The target is an ANR family transcriptional regulator from Serratia marcescens: MTTTNGVDKTAEALAAAMFAPGSSRERHRLLSTQAAQLERNGQYDAAMRTWMQAANQALYDVERHWCESRAQWCEQCLQRQG

The starting antibody Fv, with its heavy and light chains each numbered sequentially, is: VH: EVQLVESGGGLMRPGGSLKLSCAASGFTFSDYAMSWVRQTPEKRLEWVAYINIGGSAMYYADTEKGRFTISRDNAKNTLYLQLSSLKIEDTAMYYCVRHLGLLNGINYWGQGTSVTVSS VL: DIKMTQSPSSMYASLGERVTFTCKASQDIYGFLSWFQQRPGKSPKTLIYRTSRLVDGVPSRFSGSGSGQDYSLTISSLEYEDMGVYFCLQNWDRPWTFGGGTKLELK

Modelled complex:
């Protein structure tokens, strides 16, 4: 489905349903964004835990694996701090 | 095979000090974070302290605030716990434990060394 | 601090029975839950980490499950060597805390 403004109404509707407040996809997206920001700030303990929270909300195995890999990286960084 | 052997426990009076040691063998000690866990006479398990692979980050249970110090010597494959200002409540079997890391918790337990604090 | 509750404190079971242990956290621990077995007179031994991941060398009759605040350990068919006390540990938030244990005794 398309719109007169060139925006695909079907794609927009699917995105809105996917990221509805309280959905697993929206929780995953918010947690992943937060974890990435914590990681960039060097807050590796918090980032590690937030990546694992995001992994728990992932609908797909590839997303879960990515989040777990980032958490493991944050753990390595934390182990080497000091 | 992995071995963790604790030593240095004994009978102490309240207010005393004691240093526990844990000799590690059968694995690359410097690759693993380590902890001390104690088991009270009532058989309750309590996490005491954690140290990262390099010895630069340490975490303690609140009940041990300021009284205990965890350390490690990677050249000697040895983990330590300095106990100070001992209380009767510190009476326990003290276990040296090896971590899989912060994500995965404890995967190996030592034999334990007994600390008894009594007046 | 996160409180870990294990009930009952003792269980009786016969050889070959399916046995389930439960552990409840006072808040979400996001699957950061381990199970330990302590046989009489021995050090604890890790069975399971991250809710359901079996430590190498642990018999496949052991399994773990759960999420949120509620976790369980199951022995599919009880064997004599399984007698002892079973503890859970949360390693989500410091201080890391253990449950009080459940003793498994033979009927």
């Amino acid at each position: 489905m398309t719109t007169t403004n060139g925006v695909d109404k079907t794609a927009e509707a699917l995105a809105a349903a996917m990221f509805a407040p309280g959905s697993s996809r929206e929780r995953h997206r918010l947690l992943s964004t937060q974890a990435a920001q914590l990681e960039r700030n060097g807050q590796y303990d918090a980032a590690m835990r937030t990546w694992m929270q995001a992994a728990n909300q992932a609908l797909y195995d590839v997303e879960r694996h990515w989040c777990e890999s980032r958490a493991q990286w944050c753990e390595q960084c934390l182990q080497r701090q000091g | 095979e992995v071995q963790l052997v604790e030593s240095g426990g004994g009978l102490m009076r309240p207010g005393g000090s004691l240093k526990l040691s844990c000799a590690a063998s059968g694995f690359t000690f410097s690759d693993y974070a380590m902890s001390w866990v104690r088991q009270t006479p009532e058989k309750r398990l309590e996490w005491v302290a954690y140290i990262n692979i390099g010895g630069s980050a340490m975490y303690y249970a609140d009940t041990e605030k300021g009284r205990f110090t965890i350390s490690r010597d990677n050249a000697k494959n040895t983990l330590y716990l300095q106990l100070s200002s001992l209380k009767i409540e510190d009476t326990a079997m003290y276990y040296c434990v090896r971590h899989l890391g912060l994500l995965n918790g404890i995967n190996y337990w030592g034999q334990g060394t007994s600390v008894t604090v009594s007046s | 601090d996160i409180k870990m509750t294990q009930s009952p404190s003792s269980m009786y079971a016969s050889l070959g029975e399916r046995v389930t242990f439960t552990c409840k956290a006072s808040q979400d621990i996001y699957g950061f839950l381990s199970w330990f077995q302590q046989r009489p007179g021995k050090s604890p031994k890790t069975l399971i980490y991250r809710t359901s991941r079996l430590v190498d060398g642990v018999p496949s009759r052991f399994s773990g499950s759960g999420s949120g605040q509620d976790y369980s350990l199951t022995i599919s068919s009880l064997e004599y060597e399984d007698m002892g006390v079973y503890f859970c540990l949360q390693n989500w938030d410091r201080p890391w805390t253990f449950g009080g244990g459940t003793k498994l005794e033979l009927k």

All structures and binding effects described here are computed predictions, not measurements.

## Heavy Leu102Ala and light Trp92Tyr

Heavy Leu102, in CDR-H3, packs against target Met48 and Leu78, and its backbone hydrogen-bonds to Glu75. Light Trp92, in CDR-L3, lies against target Arg49 and Gln53. With alanine and tyrosine in their places, the mutant is less likely to bind, by the model, than the starting design, which remains the reference. No reliable pose emerges. Both substitutions remove packing surface, and either could be responsible.

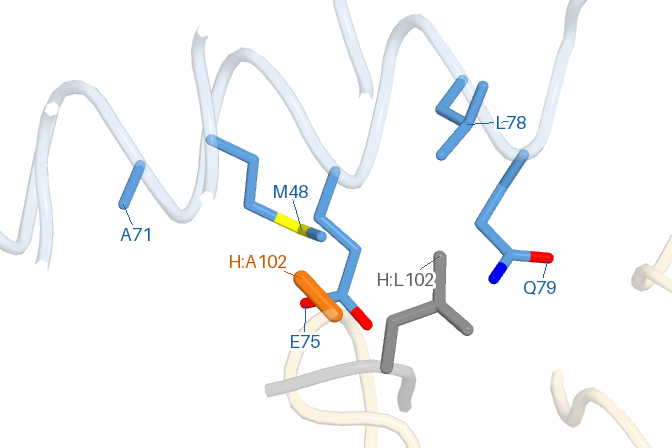
Heavy Leu102Ala, laid onto the reference pose near target Met48, Glu75 and Leu78, with the old side chain gray, the new one orange and target residues blue. In every panel, a dashed line is a polar contact in that particular model; only those that persist from model to model count as bonds in the text.

## Heavy Tyr50Leu

Heavy Tyr50, in CDR-H2, hydrogen-bonds to Gln79 on a target helix. Substituting leucine gives a predicted loss. The mutant's placement is uncertain, but leucine has neither the ring nor the hydroxyl, so it probably leaves the glutamine without this partner.

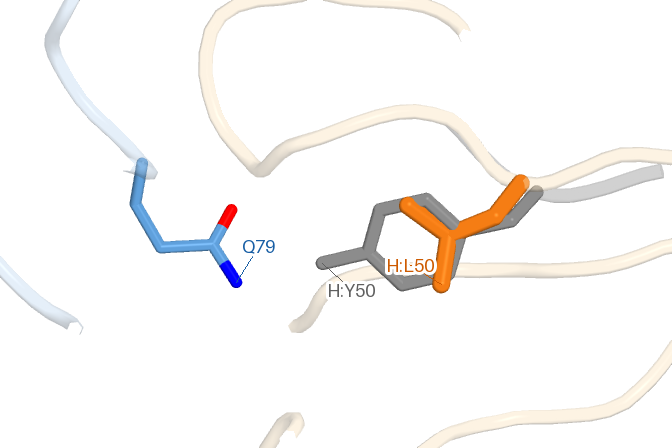
Heavy Tyr50Leu beside target Gln79.

## Heavy Ile53Leu and light Phe32Tyr

Heavy Ile53, in CDR-H2, rests against target Gln79 and bonds to it through the backbone, while light Phe32, in CDR-L1, packs against target Met52. Moving the isoleucine's branch point and adding a hydroxyl to the ring are together predicted to impair binding. With no dependable pose, the two conservative substitutions cannot be judged separately.

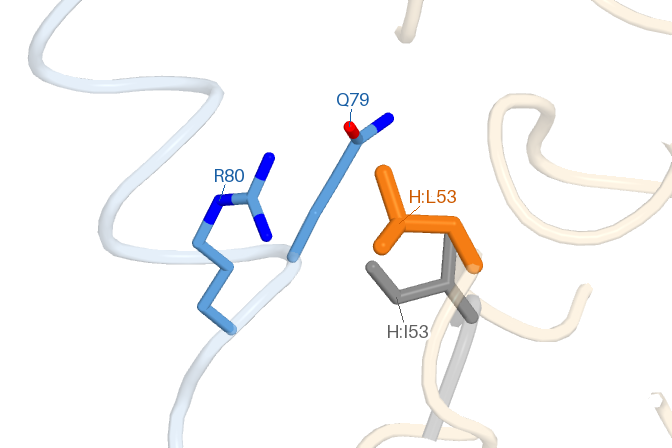
Heavy Ile53Leu near target Gln79 and Arg80.

## Light Phe32His

Here the ring that meets target Met52 is replaced on its own, by histidine. The result is a predicted loss, with no well-defined complex. Methionine pairs well with nonpolar aromatic rings, and the smaller, more polar imidazole is probably a poorer partner.

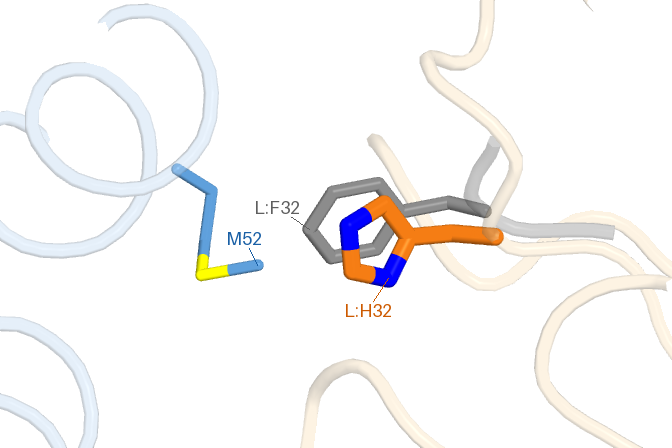
Light Phe32His beside target Met52.

## Heavy Ser56Gly

Heavy Ser56, in CDR-H2, lies against Gly82, the last residue of the target sequence. Removing its side chain is predicted to improve binding, and this mutant becomes the reference. Gly56 only grazes target Gln81 and Gly82, so added packing is not the explanation. Glycine may let the loop adopt a backbone shape that better accommodates the target's tail.

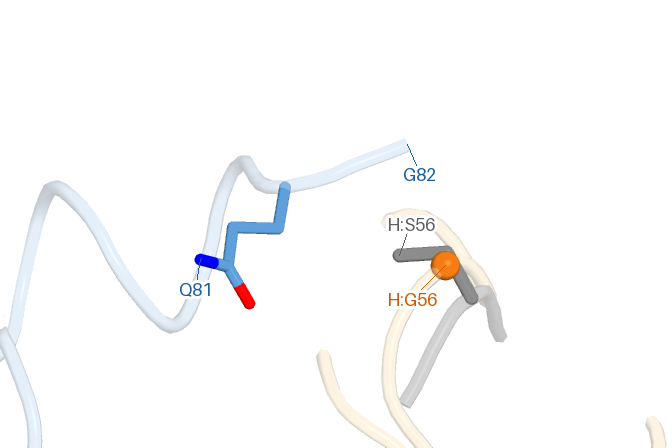
Heavy Ser56Gly near target Gln81 and Gly82.

## Heavy Tyr50Phe

Phenylalanine keeps the ring of heavy Tyr50 but lacks the hydroxyl available to target Gln79. By the model, this mutant is less likely to bind than the reference. Phe50 makes no lasting contact with the target, which suggests that the ring serves mainly to position the hydroxyl.

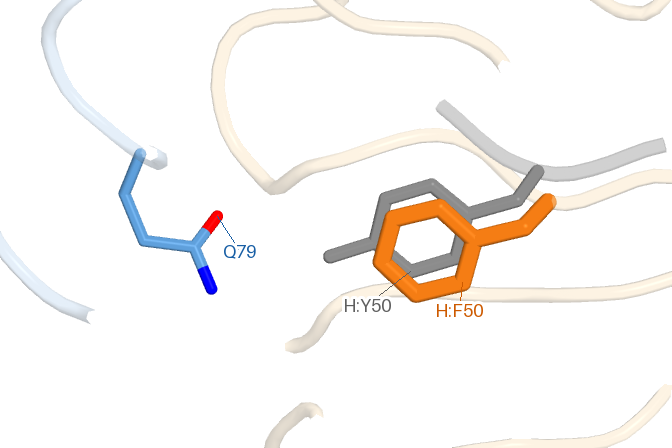
Heavy Tyr50Phe beside target Gln79.

## Heavy Leu102Ser

Serine replaces the CDR-H3 leucine that packs against target Met48 and Leu78. The predicted loss is large, and the model finds no convincing pose. A short polar side chain presumably cannot cover these hydrophobic residues.

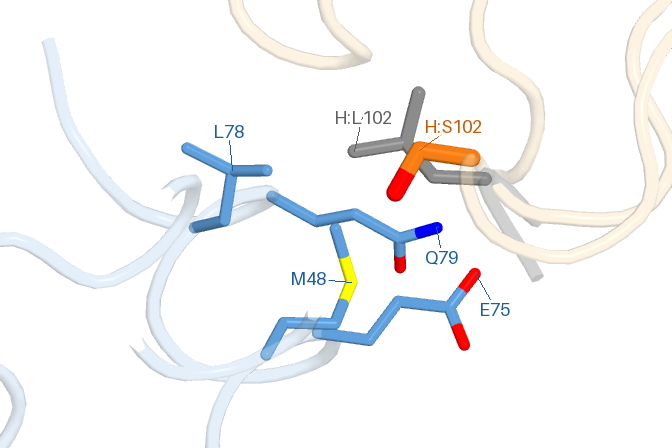
Heavy Leu102Ser near target Met48, Glu75 and Leu78.

## Heavy Leu102Arg

The same leucine, lying against target Met48 and Leu78 with its backbone bonded to Glu75, now becomes a long, positively charged arginine. This is predicted to impair binding severely, and the pose is again unresolved. Although target Asp45 and Glu75 are nearby, the site seems to call for nonpolar packing more than for a complementary charge.

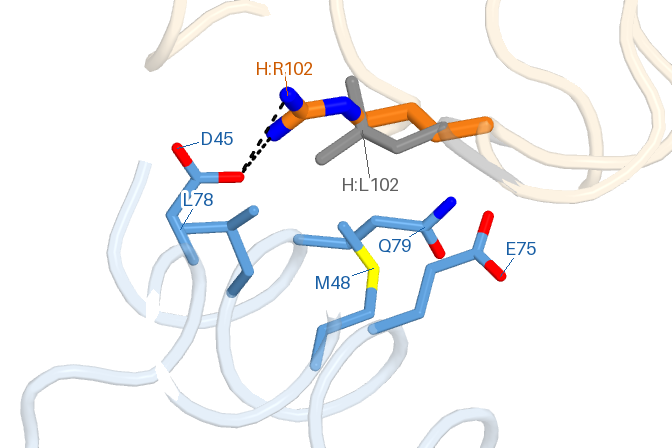
Heavy Leu102Arg near target Asp45, Met48, Glu75 and Leu78.

## Heavy Gly56Pro

Heavy Gly56, which brushes target Gln81 and Gly82, is exchanged for proline. A predicted loss follows. The pose shifts and Pro56 has no consistent target contact. Heavy Tyr50 loses its hydrogen bond to target Gln79, and heavy Asn52 loses those to the backbone of target Leu78 and Gln79. Proline's restricted backbone probably distorts CDR-H2, disturbing bonds several residues away.

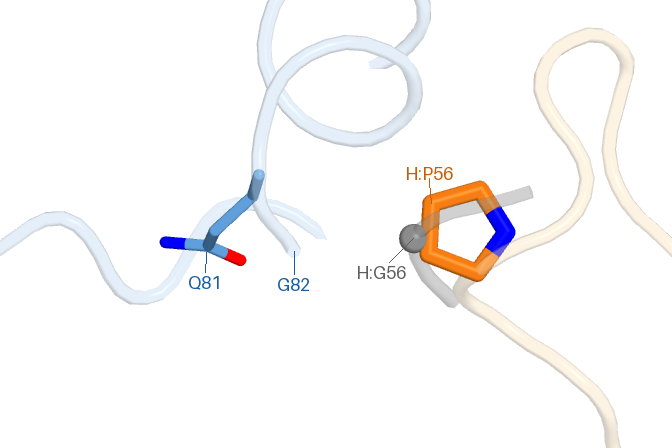
Heavy Gly56Pro near target Gln81 and Gly82.

## Heavy Ala33Phe

Heavy Ala33, in CDR-H1, makes only marginal contact with target Gln79. With phenylalanine here, the mutant is far less likely to bind, by the model. No trustworthy pose is available, but a bulky ring could crowd the space where CDR-H2 holds that glutamine.

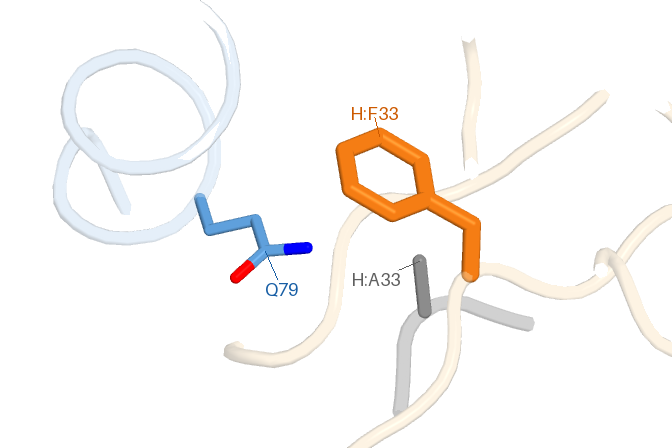
Heavy Ala33Phe beside target Gln79.

## Heavy Gly54Ala

Heavy Gly54, in CDR-H2, is just within reach of target Gln79. Adding a methyl group brings a large predicted gain, and the mutant becomes the reference, retaining Gly56. Ala54 forms a backbone-to-backbone hydrogen bond with target Gln79 and packs against Arg80, while heavy Leu102 gains packing against target Glu75. Alanine probably steadies the loop at the end of the target helix while adding a small nonpolar contact.

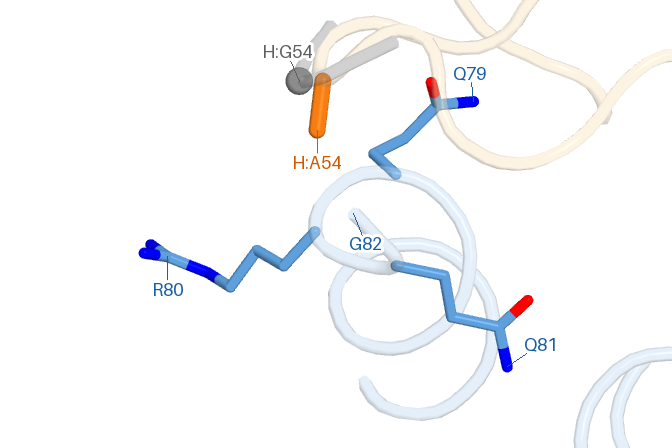
Heavy Gly54Ala near target Gln79, Arg80 and Gln81.

## Heavy Tyr50Trp

Tryptophan puts a larger ring in place of the tyrosine bonded to target Gln79. The substitution is predicted to impair binding greatly. Trp50 packs against target Leu78 but does not reproduce the hydrogen bond. Heavy Gly56 also loses a backbone bond with target Gln81, and light Tyr30 loses its packing against target Asn56. Leucine, phenylalanine and tryptophan all lack tyrosine's hydroxyl, which appears to matter more than hydrophobic bulk.

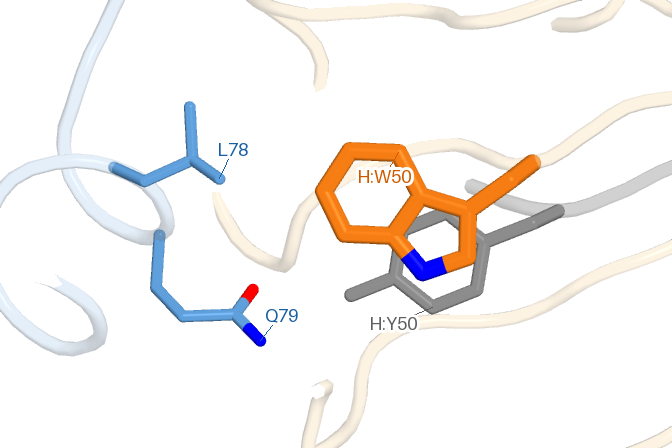
Heavy Tyr50Trp near target Leu78 and Gln79.

## Heavy Ala54Asp

Heavy Ala54, bonded to the backbone of target Gln79 and resting against Arg80, becomes a negatively charged aspartate. The model predicts a large loss. Asp54 scarcely meets the arginine and forms no salt bridge. Heavy Asn52 and Ile53 each lose a hydrogen bond, to target Gln81 and Gln79 respectively, and Asn52 no longer packs against Gln79. The carboxylate may be repelled by the carbonyl oxygens exposed at the end of the helix.

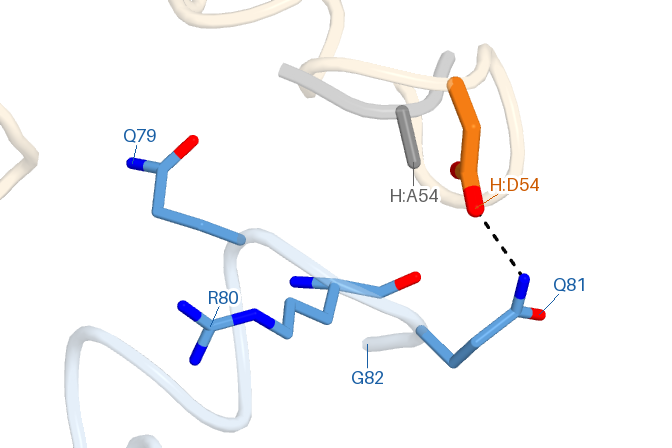
Heavy Ala54Asp near target Gln79, Arg80 and Gln81.

## Light Arg94Ser

Light Arg94, in CDR-L3, forms a salt bridge with target Asp45. Serine makes the mutant much less likely to bind, by the model. Ser94 has no persistent target contact, and heavy Leu102 loses its packing against target Glu75. A salt bridge appears between light Arg50 and target Glu68 but evidently does not compensate. Position 94 probably needs arginine's reach and charge.

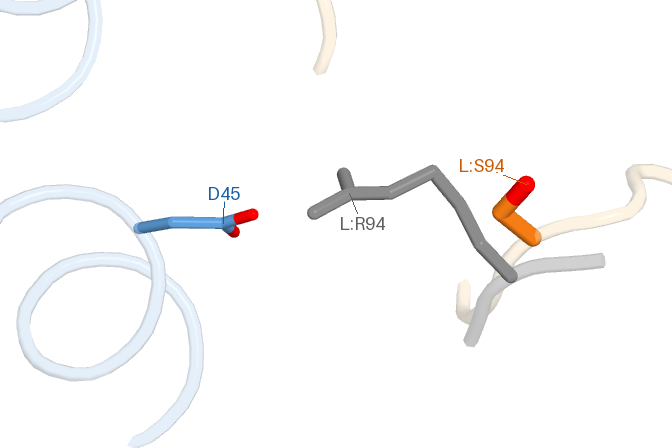
Light Arg94Ser beside target Asp45.

## Heavy Ala57Val and His99Trp

Heavy Ala57, in CDR-H2, lightly touches target Gln81, and heavy His99, in CDR-H3, has no regular target contact. Enlarging both yields a predicted gain, and the pair joins Ala54 and Gly56 in the new reference. Val57 packs against target Leu78 and Gln81, while Trp99 still makes no stable contact. Heavy Tyr59 gains a hydrogen bond to target Asp45, and the heavy Leu103 backbone gains one to target Glu75, although Leu102 stops packing against that glutamate. Valine's packing is the visible change, but tryptophan could help indirectly by shaping CDR-H3, so neither can be credited alone.

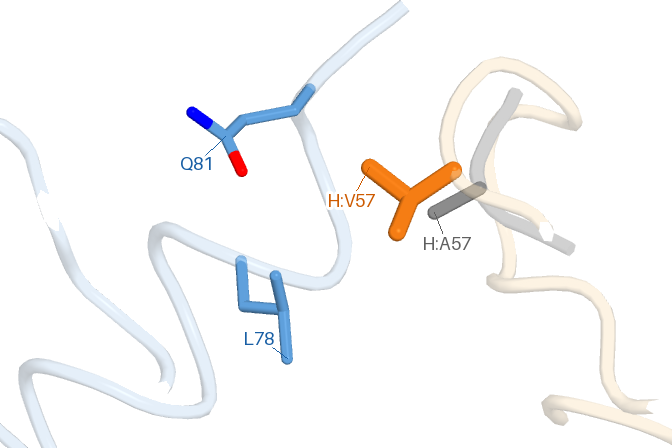
Heavy Ala57Val near target Leu78 and Gln81.

## Heavy Ala33Leu and Gly56Ala

Heavy Ala33 skims target Gln79, and heavy Gly56 skims target Gln81 and Gly82. Enlarging them to leucine and alanine is predicted to impair binding. Leu33 now packs against target Gln79, Ala56 against Gly82, and heavy Leu102 against Glu75. However, heavy Val57 leaves target Leu78, and the hydrogen bonds from heavy Tyr59 and Leu103 disappear. Added bulk at either position may displace more useful contacts nearby.

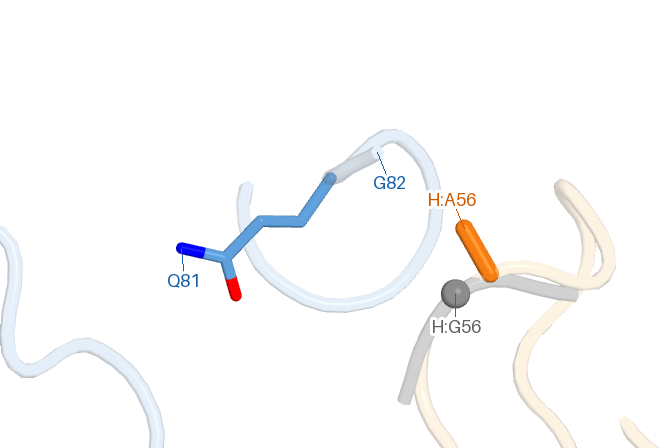
Heavy Gly56Ala near target Gln81 and Gly82.

## Heavy Gly101Lys and light Trp92Gln

Heavy Gly101, in CDR-H3, hardly touches target Glu75, while light Trp92 covers target Arg49, Met52 and Gln53. Introducing lysine and glutamine causes a large predicted loss. Lys101 packs against the glutamate without a salt bridge. Gln92 hydrogen-bonds to target Gln53 and, through the backbone, to Arg49, but the broad ring contact is gone. Heavy Leu102 also takes over target Met52, Ala71 and Gln72 from Leu103. Either the rearranged CDR-H3 or the missing indole could account for the result.

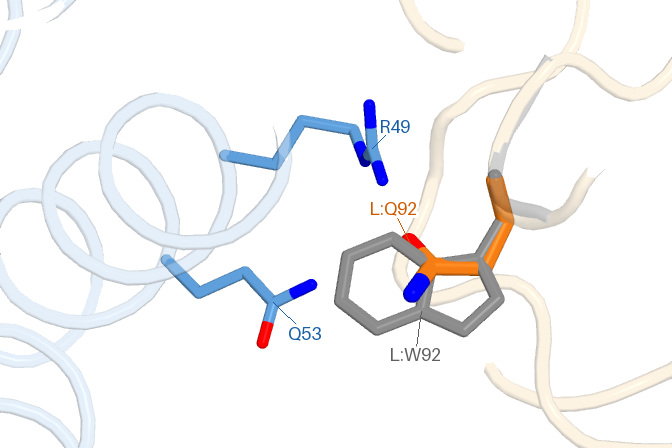
Light Trp92Gln near target Arg49 and Gln53, with the old binder laid onto the new pose.

## Heavy Ala54Ser and Leu102Val

Heavy Ala54 bonds to the backbone of target Gln79 and packs against Arg80, while heavy Leu102 meets target Met48 and bonds through its backbone to Glu75. With serine and valine, the mutant is less likely to bind, by the model, and the reference stands. Ser54 trades alanine's contacts for a hydrogen bond to the backbone of target Gln81. Val102 keeps both of leucine's interactions, but heavy Leu103 loses target Met52. Both sites may have lost some fit, and their shares cannot be separated.

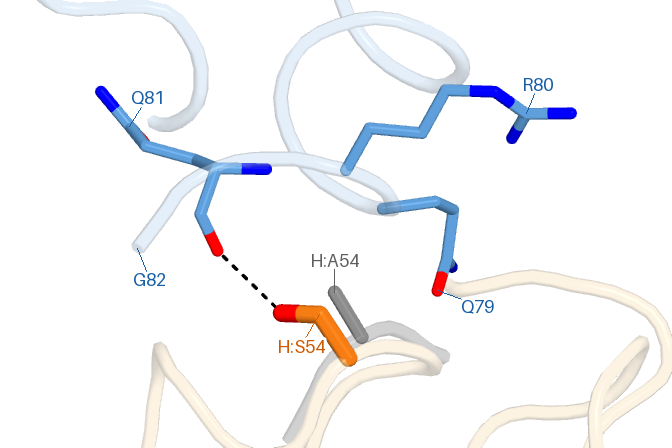
Heavy Ala54Ser near target Gln79, Arg80 and Gln81.

## What the predictions favor

The best design carries heavy Gly54Ala, Ser56Gly, Ala57Val and His99Trp. It has a confidently modelled interface and is far more likely to bind, by the model, than the starting Fv.

Its sequence is: VH: EVQLVESGGGLMRPGGSLKLSCAASGFTFSDYAMSWVRQTPEKRLEWVAYINIAGGVMYYADTEKGRFTISRDNAKNTLYLQLSSLKIEDTAMYYCVRWLGLLNGINYWGQGTSVTVSS VL: DIKMTQSPSSMYASLGERVTFTCKASQDIYGFLSWFQQRPGKSPKTLIYRTSRLVDGVPSRFSGSGSGQDYSLTISSLEYEDMGVYFCLQNWDRPWTFGGGTKLELK

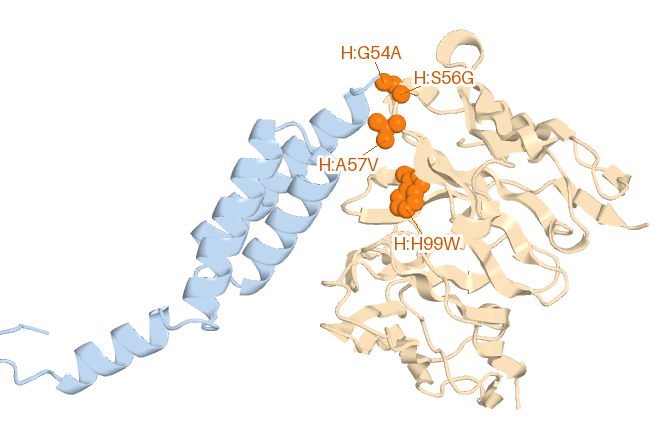
The final complex, with the target pale blue, the binder pale orange and the side chains that differ from the start as orange spheres.

At target Leu78 to Gln81, where the helix gives way to the tail, the predictions favor a close-fitting CDR-H2. Heavy Tyr50 supplies a hydroxyl to Gln79, while heavy Asn52, Ile53 and Ala54 add hydrogen bonds involving the backbone. Heavy position 54 does best with a small nonpolar side chain and position 56 with glycine. Heavy Val57 adds packing, though it is tested only alongside Trp99.

Around target Met48 and Met52, the predictions favor hydrophobic cover from heavy Leu102 and Leu103 and from the rings of light Phe32 and Trp92. Polar partners flank this patch: light Tyr30 bonds to target Gln53, and heavy Tyr59 and light Arg94 engage target Asp45. The arginine is favored even though it lies near the like charge of target Arg49.

The substitutions to avoid are those that remove the heavy Tyr50 hydroxyl or the light Arg94 charge, put polar side chains at heavy 102 or light 32, add bulk at heavy 33, or place aspartate at heavy 54 or proline at heavy 56.